# A nanobody at the meeting of helix, strand and loop in a DUF4440 protein

The target, a DUF4440 domain-containing protein from Bacillales, presents a chemically mixed site. Its helices intersperse hydrophobic and charged side chains, its strands carry aromatic rings, and its loops offer backbone groups for hydrogen bonding. A binder must cover the nonpolar surface without leaving polar groups buried and unpaired.

Target sequence: MENESAALKKHLCQLEQMLLKPEIRSSPKEPEKLLADDFFEFGSSGVDEGGLNIRKMTLYDFKIHPLSENAVLPTFRVKDETRRQDTLRSSIWKFCDGRWQMFFHQGTLIKS

Starting nanobody: EVQLVESGGGLVQAGGSLRLSCVASGITLEDSFNAWYRQPPGNERDWVATIGDGFIHYADSVKGRFTVSRDNAKNTLYLQMNSLEPEDTATYYCWDQFNDIWGQGTLVTVSS

Predicted complex (target, then binder):
Amino acid sequence: MENESAALKKHLCQLEQMLLKPEIRSSPKEPEKLLADDFFEFGSSGVDEGGLNIRKMTLYDFKIHPLSENAVLPTFRVKDETRRQDTLRSSIWKFCDGRWQMFFHQGTLIKS
Amino acid sequence: EVQLVESGGGLVQAGGSLRLSCVASGITLEDSFNAWYRQPPGNERDWVATIGDGFIHYADSVKGRFTVSRDNAKNTLYLQMNSLEPEDTATYYCWDQFNDIWGQGTLVTVSS
């Protein structure tokens, strides 16, 4: 049980980190490969239609919270070194159509 | 360089069996979730099976007939296909979610 959770944690952490990479964020279609068809998000960082800003960002304090066998809630922090801002992040990932897909994402700005 | 190479496809009669292999280079399959997809002639690509550490799921159409497995020491993904039916005719692709890398495919033809 704990070993299976650790493997999923590692995998989702890697996917979340991939979405922060400048080379992925600069491509309009690369992030969409990880998103569910009905993906939605609440954010103050200016993400429109699933697009991502190009910024230098580092993910830390990654945790997962299983909701079911096919749904997981990661929580983590992102340091935006370009804007000198930190955010708390949460996502819901679901396993559907053979892959883990991000269904929901929300970021909350932290006063730095 | 990073690549996935499928092999093991061919012509088989209905009721027969085939074992597909997918050898990875430049990446480590164990760090990711890996899947088999198939594309029947003239149709869209359909999910077949997904494997990760402690995680194995199948499409309903192949449950009980197909088995996905991974040999981490050989960095190879397998698909054992038993009780093949003509509707299993397709080009089979392996996929690595973390790197978003697909193989070139291996053709399976199931004759009635």

All structures and effects on binding here are computational judgments, not measurements. Numbering runs sequentially along each chain and follows no antibody scheme. Every mutation is in the nanobody, and each mutant is made from and compared with the running best, initially the starting design.

## T50I

When T50I is modeled, the complex is strongly destabilized. In CDR2, T50 packs against the target's F95 and hydrogen-bonds to the backbone of its G98, whereas the mutant has no reliable pose. Isoleucine is bulkier and lacks the hydroxyl, and either difference could matter beside a backbone group.

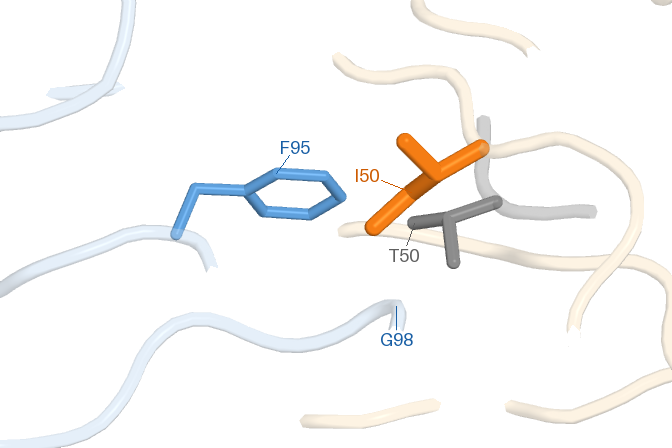
T50I beside the target's F95 and G98, with the old side chain gray, the new one orange and target residues blue. Throughout, dashed lines are the polar contacts of just the one model drawn; the discussion ignores those that don't recur across predictions.

## D31L and G54R

Predicted binding after D31L and G54R is sharply reduced. Leucine cannot make the salt bridge from D31, in CDR1, to the target's K10. Arginine adds bulk to CDR2 where glycine only grazes the target's E4. No dependable pose emerges, and either mutation could be responsible.

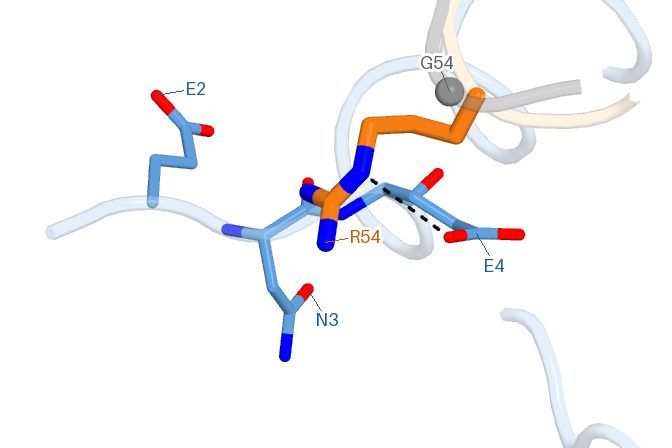
G54R near the target's E2, N3 and E4.

## D31E and T50I

Predicted binding with D31E and T50I worsens greatly, and the pose is uncertain. Glutamate keeps the charge that pairs with the target's K10, but isoleucine again removes the hydroxyl near its G98. Since T50I is damaging alone, this says little about D31E.

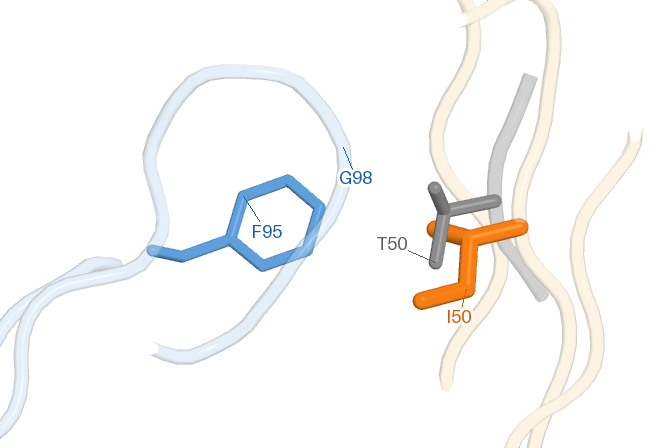
T50I near the target's F95 and G98.

## F33K and F55H

When F33K and F55H are modeled, the complex is much less stable, with no trustworthy pose. F33 in CDR1 lies against the target's H11 and W100, and F55 in CDR2 against its F95 and W100. More polar side chains probably cover this aromatic patch poorly, though the two effects cannot be separated.

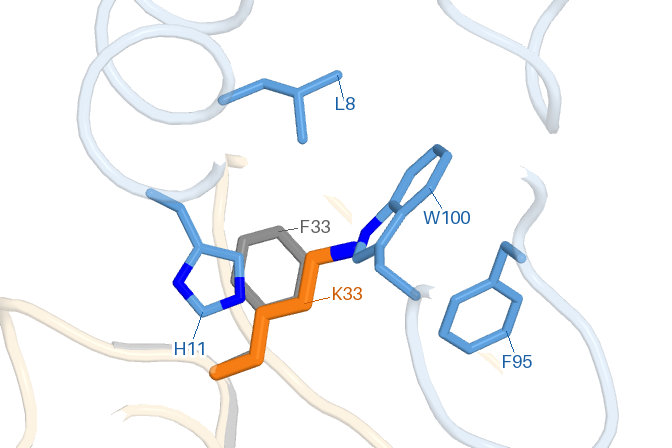
F33K, laid onto the earlier design's pose, with the target's L8, H11, F95 and W100.

## F98R and D100G

Binding after F98R and D100G is predicted to be about unchanged. In CDR3, arginine keeps the contact of F98 with the target's Q14 but loses its M18. Glycine gives up a salt bridge to the target's K33, but also removes a negative charge near its E30. These effects may cancel, or both positions may be tolerant. The starting design remains the running best.

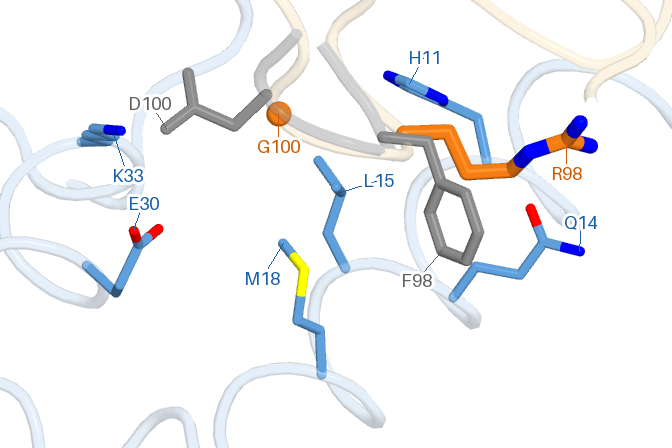
F98R and D100G with the target's Q14, M18, E30 and K33.

## A35L

Predicted binding with A35L worsens. A35, in CDR1, just brushes the target's G98, and the leucine mutant cannot be placed with confidence. A light contact need not mean spare room: the target's loop may sit too close for a larger side chain.

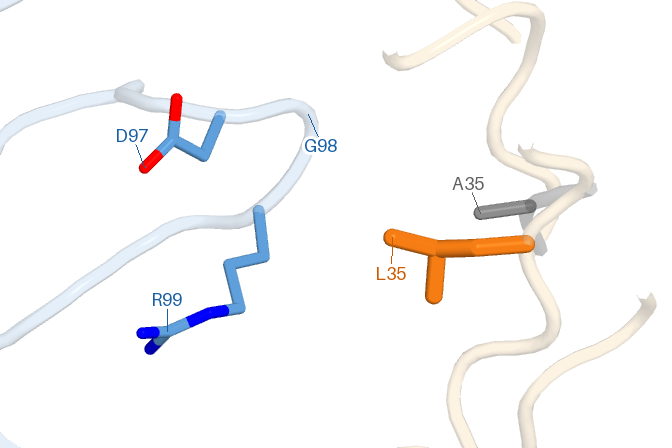
A35L near the target's D97, G98 and R99.

## F55Q

When F55Q is modeled, the complex is destabilized and the pose becomes uncertain. A flexible amide replaces the ring that rests on the target's F95 and W100. This single mutation suggests that nonpolar surface at position 55 helps hold the starting design in place.

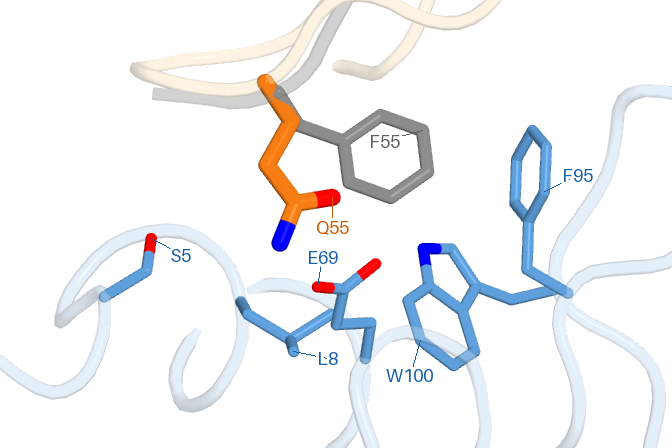
F55Q with the target's L8, F95 and W100.

## T50S and G52I

Predicted binding after T50S and G52I is greatly improved. Serine preserves both the packing on the target's F95 and the hydrogen bond to its G98 backbone. Also in CDR2, G52 makes no lasting contact, whereas isoleucine reaches A7, L8 and H11 on the target's helix.

The pose shifts: the nanobody's F33 gains the target's F95 and R99, while its F55 leaves the target's F95 and W100. The new hydrophobic contact is a plausible source of the gain, though serine may help. Both mutations enter the running best.

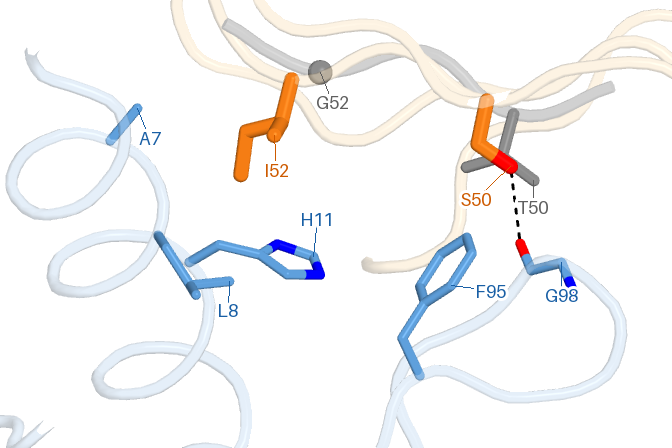
T50S and G52I with the target's A7, L8, H11, F95 and G98.

## I52S

Predicted binding with I52S worsens greatly. Serine makes no steady contact where isoleucine covers the target's A7, L8 and H11, and the neighboring D53 loses the target's A7. The nanobody's F55 returns to the target's F95 without making up the loss. This supports the inference that position 52 needs hydrophobic bulk.

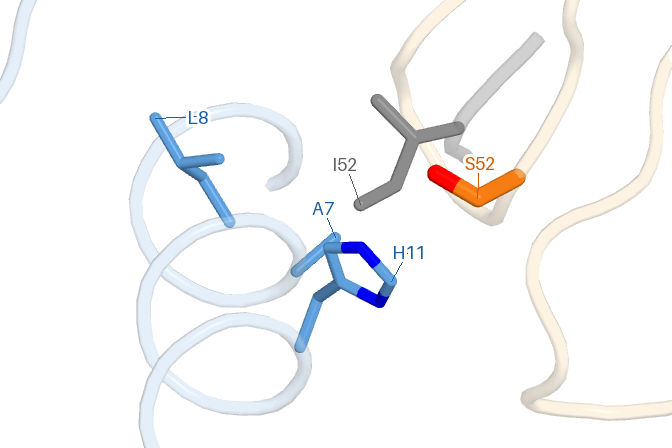
I52S beside the target's A7, L8 and H11.

## F55K and Q97L

When F55K and Q97L are modeled, the complex is strongly destabilized and has no reliable pose. In the running best, F55 packs on the target's E4, while Q97 in CDR3 hydrogen-bonds to the target's H11 and W100 backbone. Leucine can make neither bond, and lysine replaces a ring with a flexible charge. Either could account for the result.

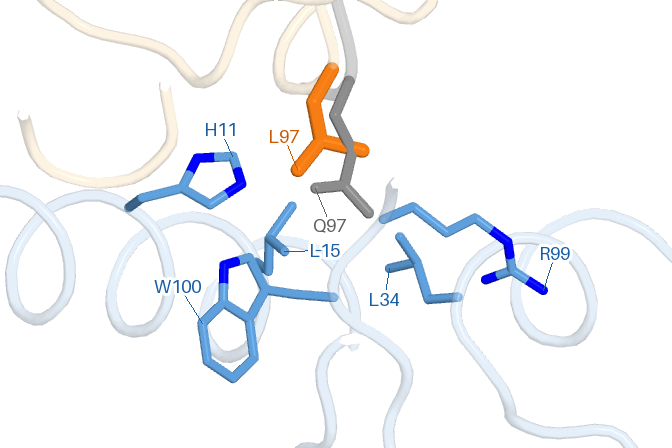
Q97L, laid onto the earlier design's pose, with the target's H11, L15 and W100.

## F98L

Predicted binding after F98L is improved. Phenylalanine touches the target's Q14 and M18, while leucine touches only Q14, so the contacts do not explain the gain. The smaller side chain may simply sit more easily against the helix. F98L joins the running best.

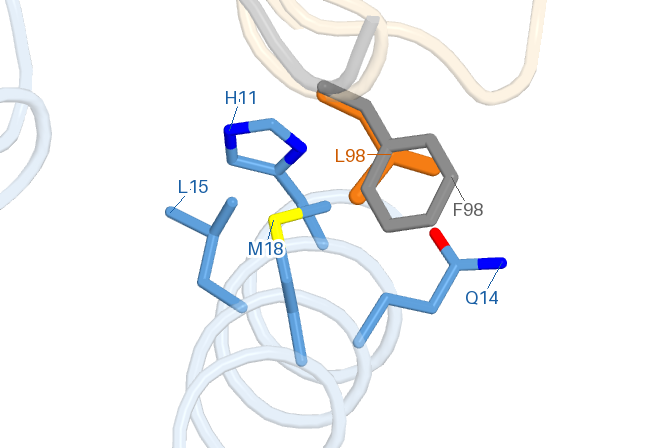
F98L beside the target's Q14 and M18.

## F33Y and L98N

Predicted binding with F33Y and L98N worsens greatly, leaving no dependable pose. F33 is surrounded by the target's H11, F95, R99 and W100, where an added hydroxyl may find neither room nor a partner. Asparagine makes the contact with the target's Q14 more polar. Neither effect is isolated.

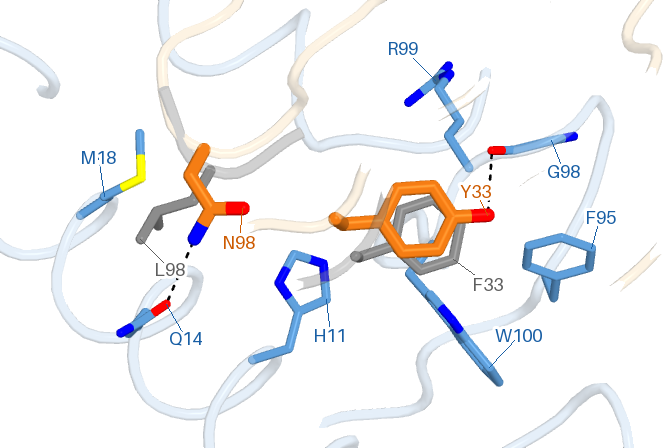
F33Y and L98N with the target's H11, Q14, F95, R99 and W100.

## F33S and S50M

When F33S and S50M are modeled, the complex is far less stable. S33 stays with the target's H11, adding a backbone hydrogen bond, but loses its F95, R99 and W100. M50 packs on the target's F95 and W100 but forfeits the bond to its G98, which the framework's Y37 picks up. The new contacts apparently cannot replace the ring and hydroxyl together.

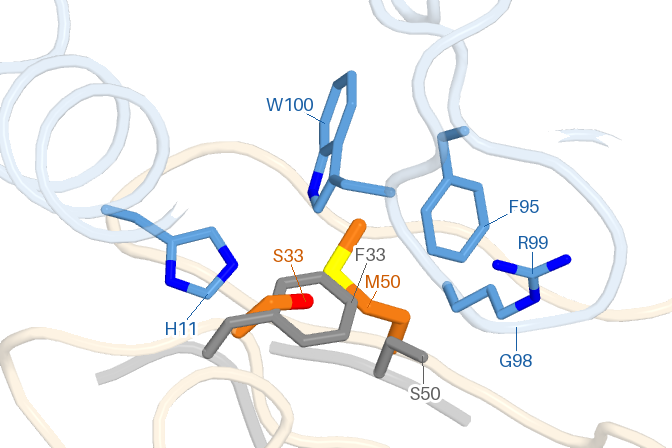
F33S and S50M with the target's H11, F95, G98, R99 and W100.

## I52D

Predicted binding after I52D is sharply reduced. Aspartate only skims the target's A7 and L8 and loses its H11, while the nanobody's F33 slips off the target's R99. Like serine, this short polar side chain seems unable to cover the helix, and its charge would be costly to bury.

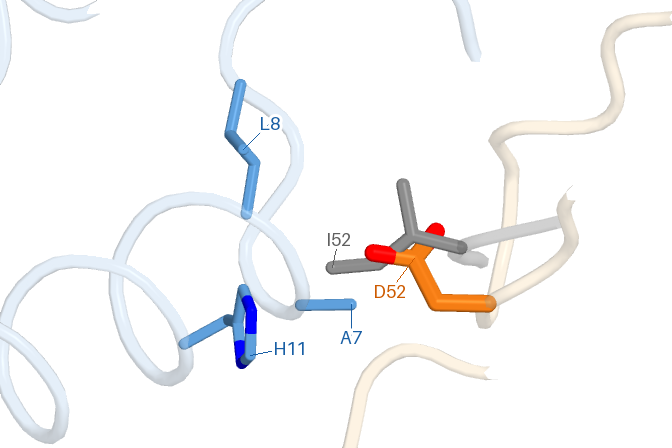
I52D beside the target's A7, L8 and H11.

## I52L and H57R

Predicted binding with I52L and H57R improves. Leucine retains the packing on the target's A7, L8 and H11. In CDR2, R57 keeps histidine's contact with the target's F95 and hydrogen bond to its N70, and adds a bond to its E69 backbone.

Elsewhere, the nanobody's F55 regains the target's F95 and W100, and Y37 bonds to the target's D97 backbone. Arginine's reach or leucine's shape could underlie the gain. Both pass into the running best.

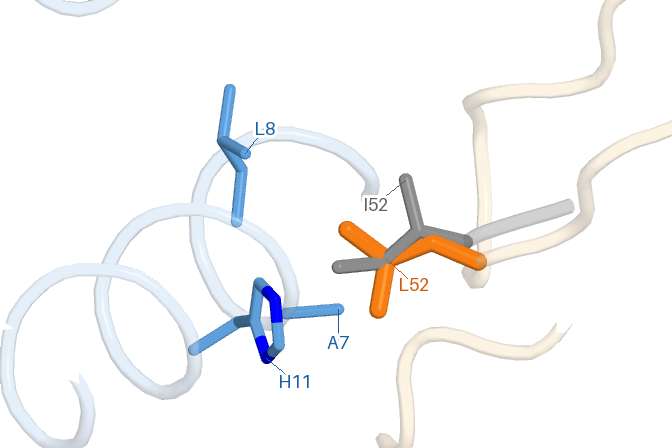
I52L beside the target's A7, L8 and H11.

## D31N and S50Y

When D31N and S50Y are modeled, the complex is strongly destabilized. Asparagine loses the salt bridge to the target's K10. Tyrosine still touches the target's F95 but loses the bond to its G98, and the nanobody's F55 leaves the target's F95 and W100. Crowding at position 50 would fit the earlier mutants, although the lost charge may contribute.

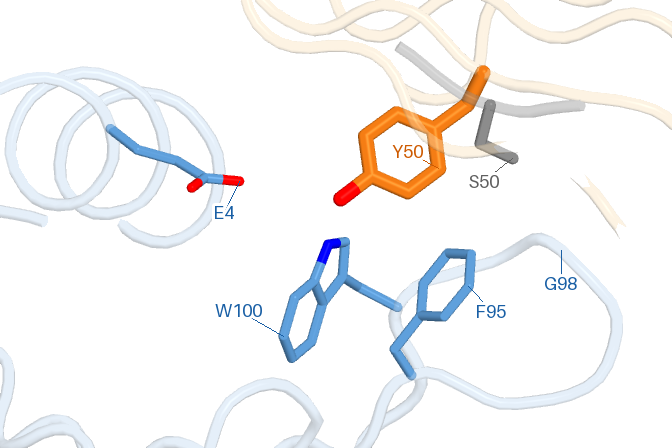
S50Y with the target's F95, G98 and W100.

## F33P and D53E

Predicted binding after F33P and D53E is greatly reduced. Proline keeps only the target's H11, giving up its F95, R99 and W100, and the nanobody's Q97 loses hold of H11. Position 53 in CDR2 merely grazes the target with either acid, so the missing ring is the likelier cause.

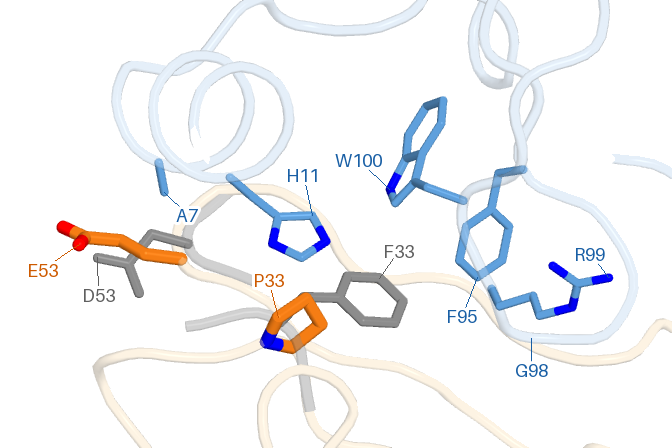
F33P and D53E with the target's A7, H11, F95, R99 and W100.

## D31R and F55Y

Predicted binding with D31R and F55Y roughly holds. Arginine abandons the salt bridge to the target's K10. Tyrosine leaves the target's F95 and W100 for its N3 and E4, hydrogen-bonding to the E4 backbone. The salt bridge thus appears dispensable, at least alongside these new contacts. Neither mutation is carried forward.

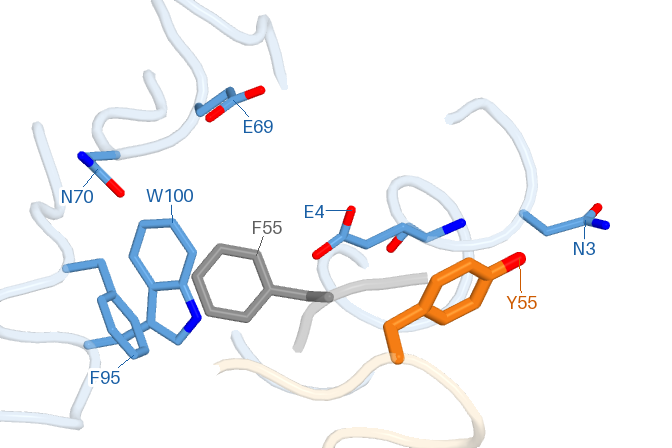
F55Y with the target's N3, E4, F95 and W100.

## The resulting design

The best design overall carries T50S, G52L, H57R and F98L. It has a confidently modeled interface and is predicted to bind far better than the starting nanobody.

Final nanobody: EVQLVESGGGLVQAGGSLRLSCVASGITLEDSFNAWYRQPPGNERDWVASILDGFIRYADSVKGRFTVSRDNAKNTLYLQMNSLEPEDTATYYCWDQLNDIWGQGTLVTVSS

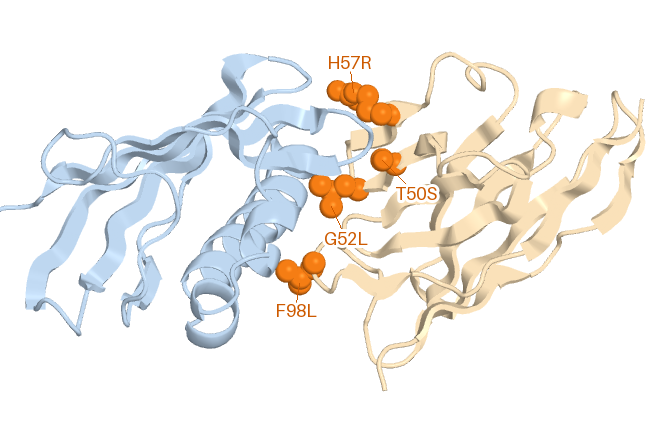
The final complex, with the target pale blue, the nanobody pale orange and side chains that differ from the start as orange spheres.

## What the target asks of a binder

The predictions favor hydrophobic cover on both the helix and the strands. Nanobody position 52 needs leucine or isoleucine against the target's A7, L8 and H11; serine and aspartate fare much worse. Phenylalanine at 33 spans the target's H11, F95, R99 and W100, and every replacement loses ground, though always alongside another mutation. Position 55 appears to prefer phenylalanine or tyrosine to glutamine.

Near the target's G98, the predictions favor small side chains: serine or threonine at 50 to bond with the backbone, and alanine at 35. Bulk is best avoided at both. The framework's Y37 and W47 also hold this loop, though neither is varied here.

Among polar contacts, the favored design keeps Q97 bonded to the target's H11 and W100 backbone, and R57 to its N70 and E69 backbone. Leucine is preferred to phenylalanine at 98. The salt bridges from positions 31 and 100 seem more negotiable, since each disappears in a double mutant with little change in predicted binding.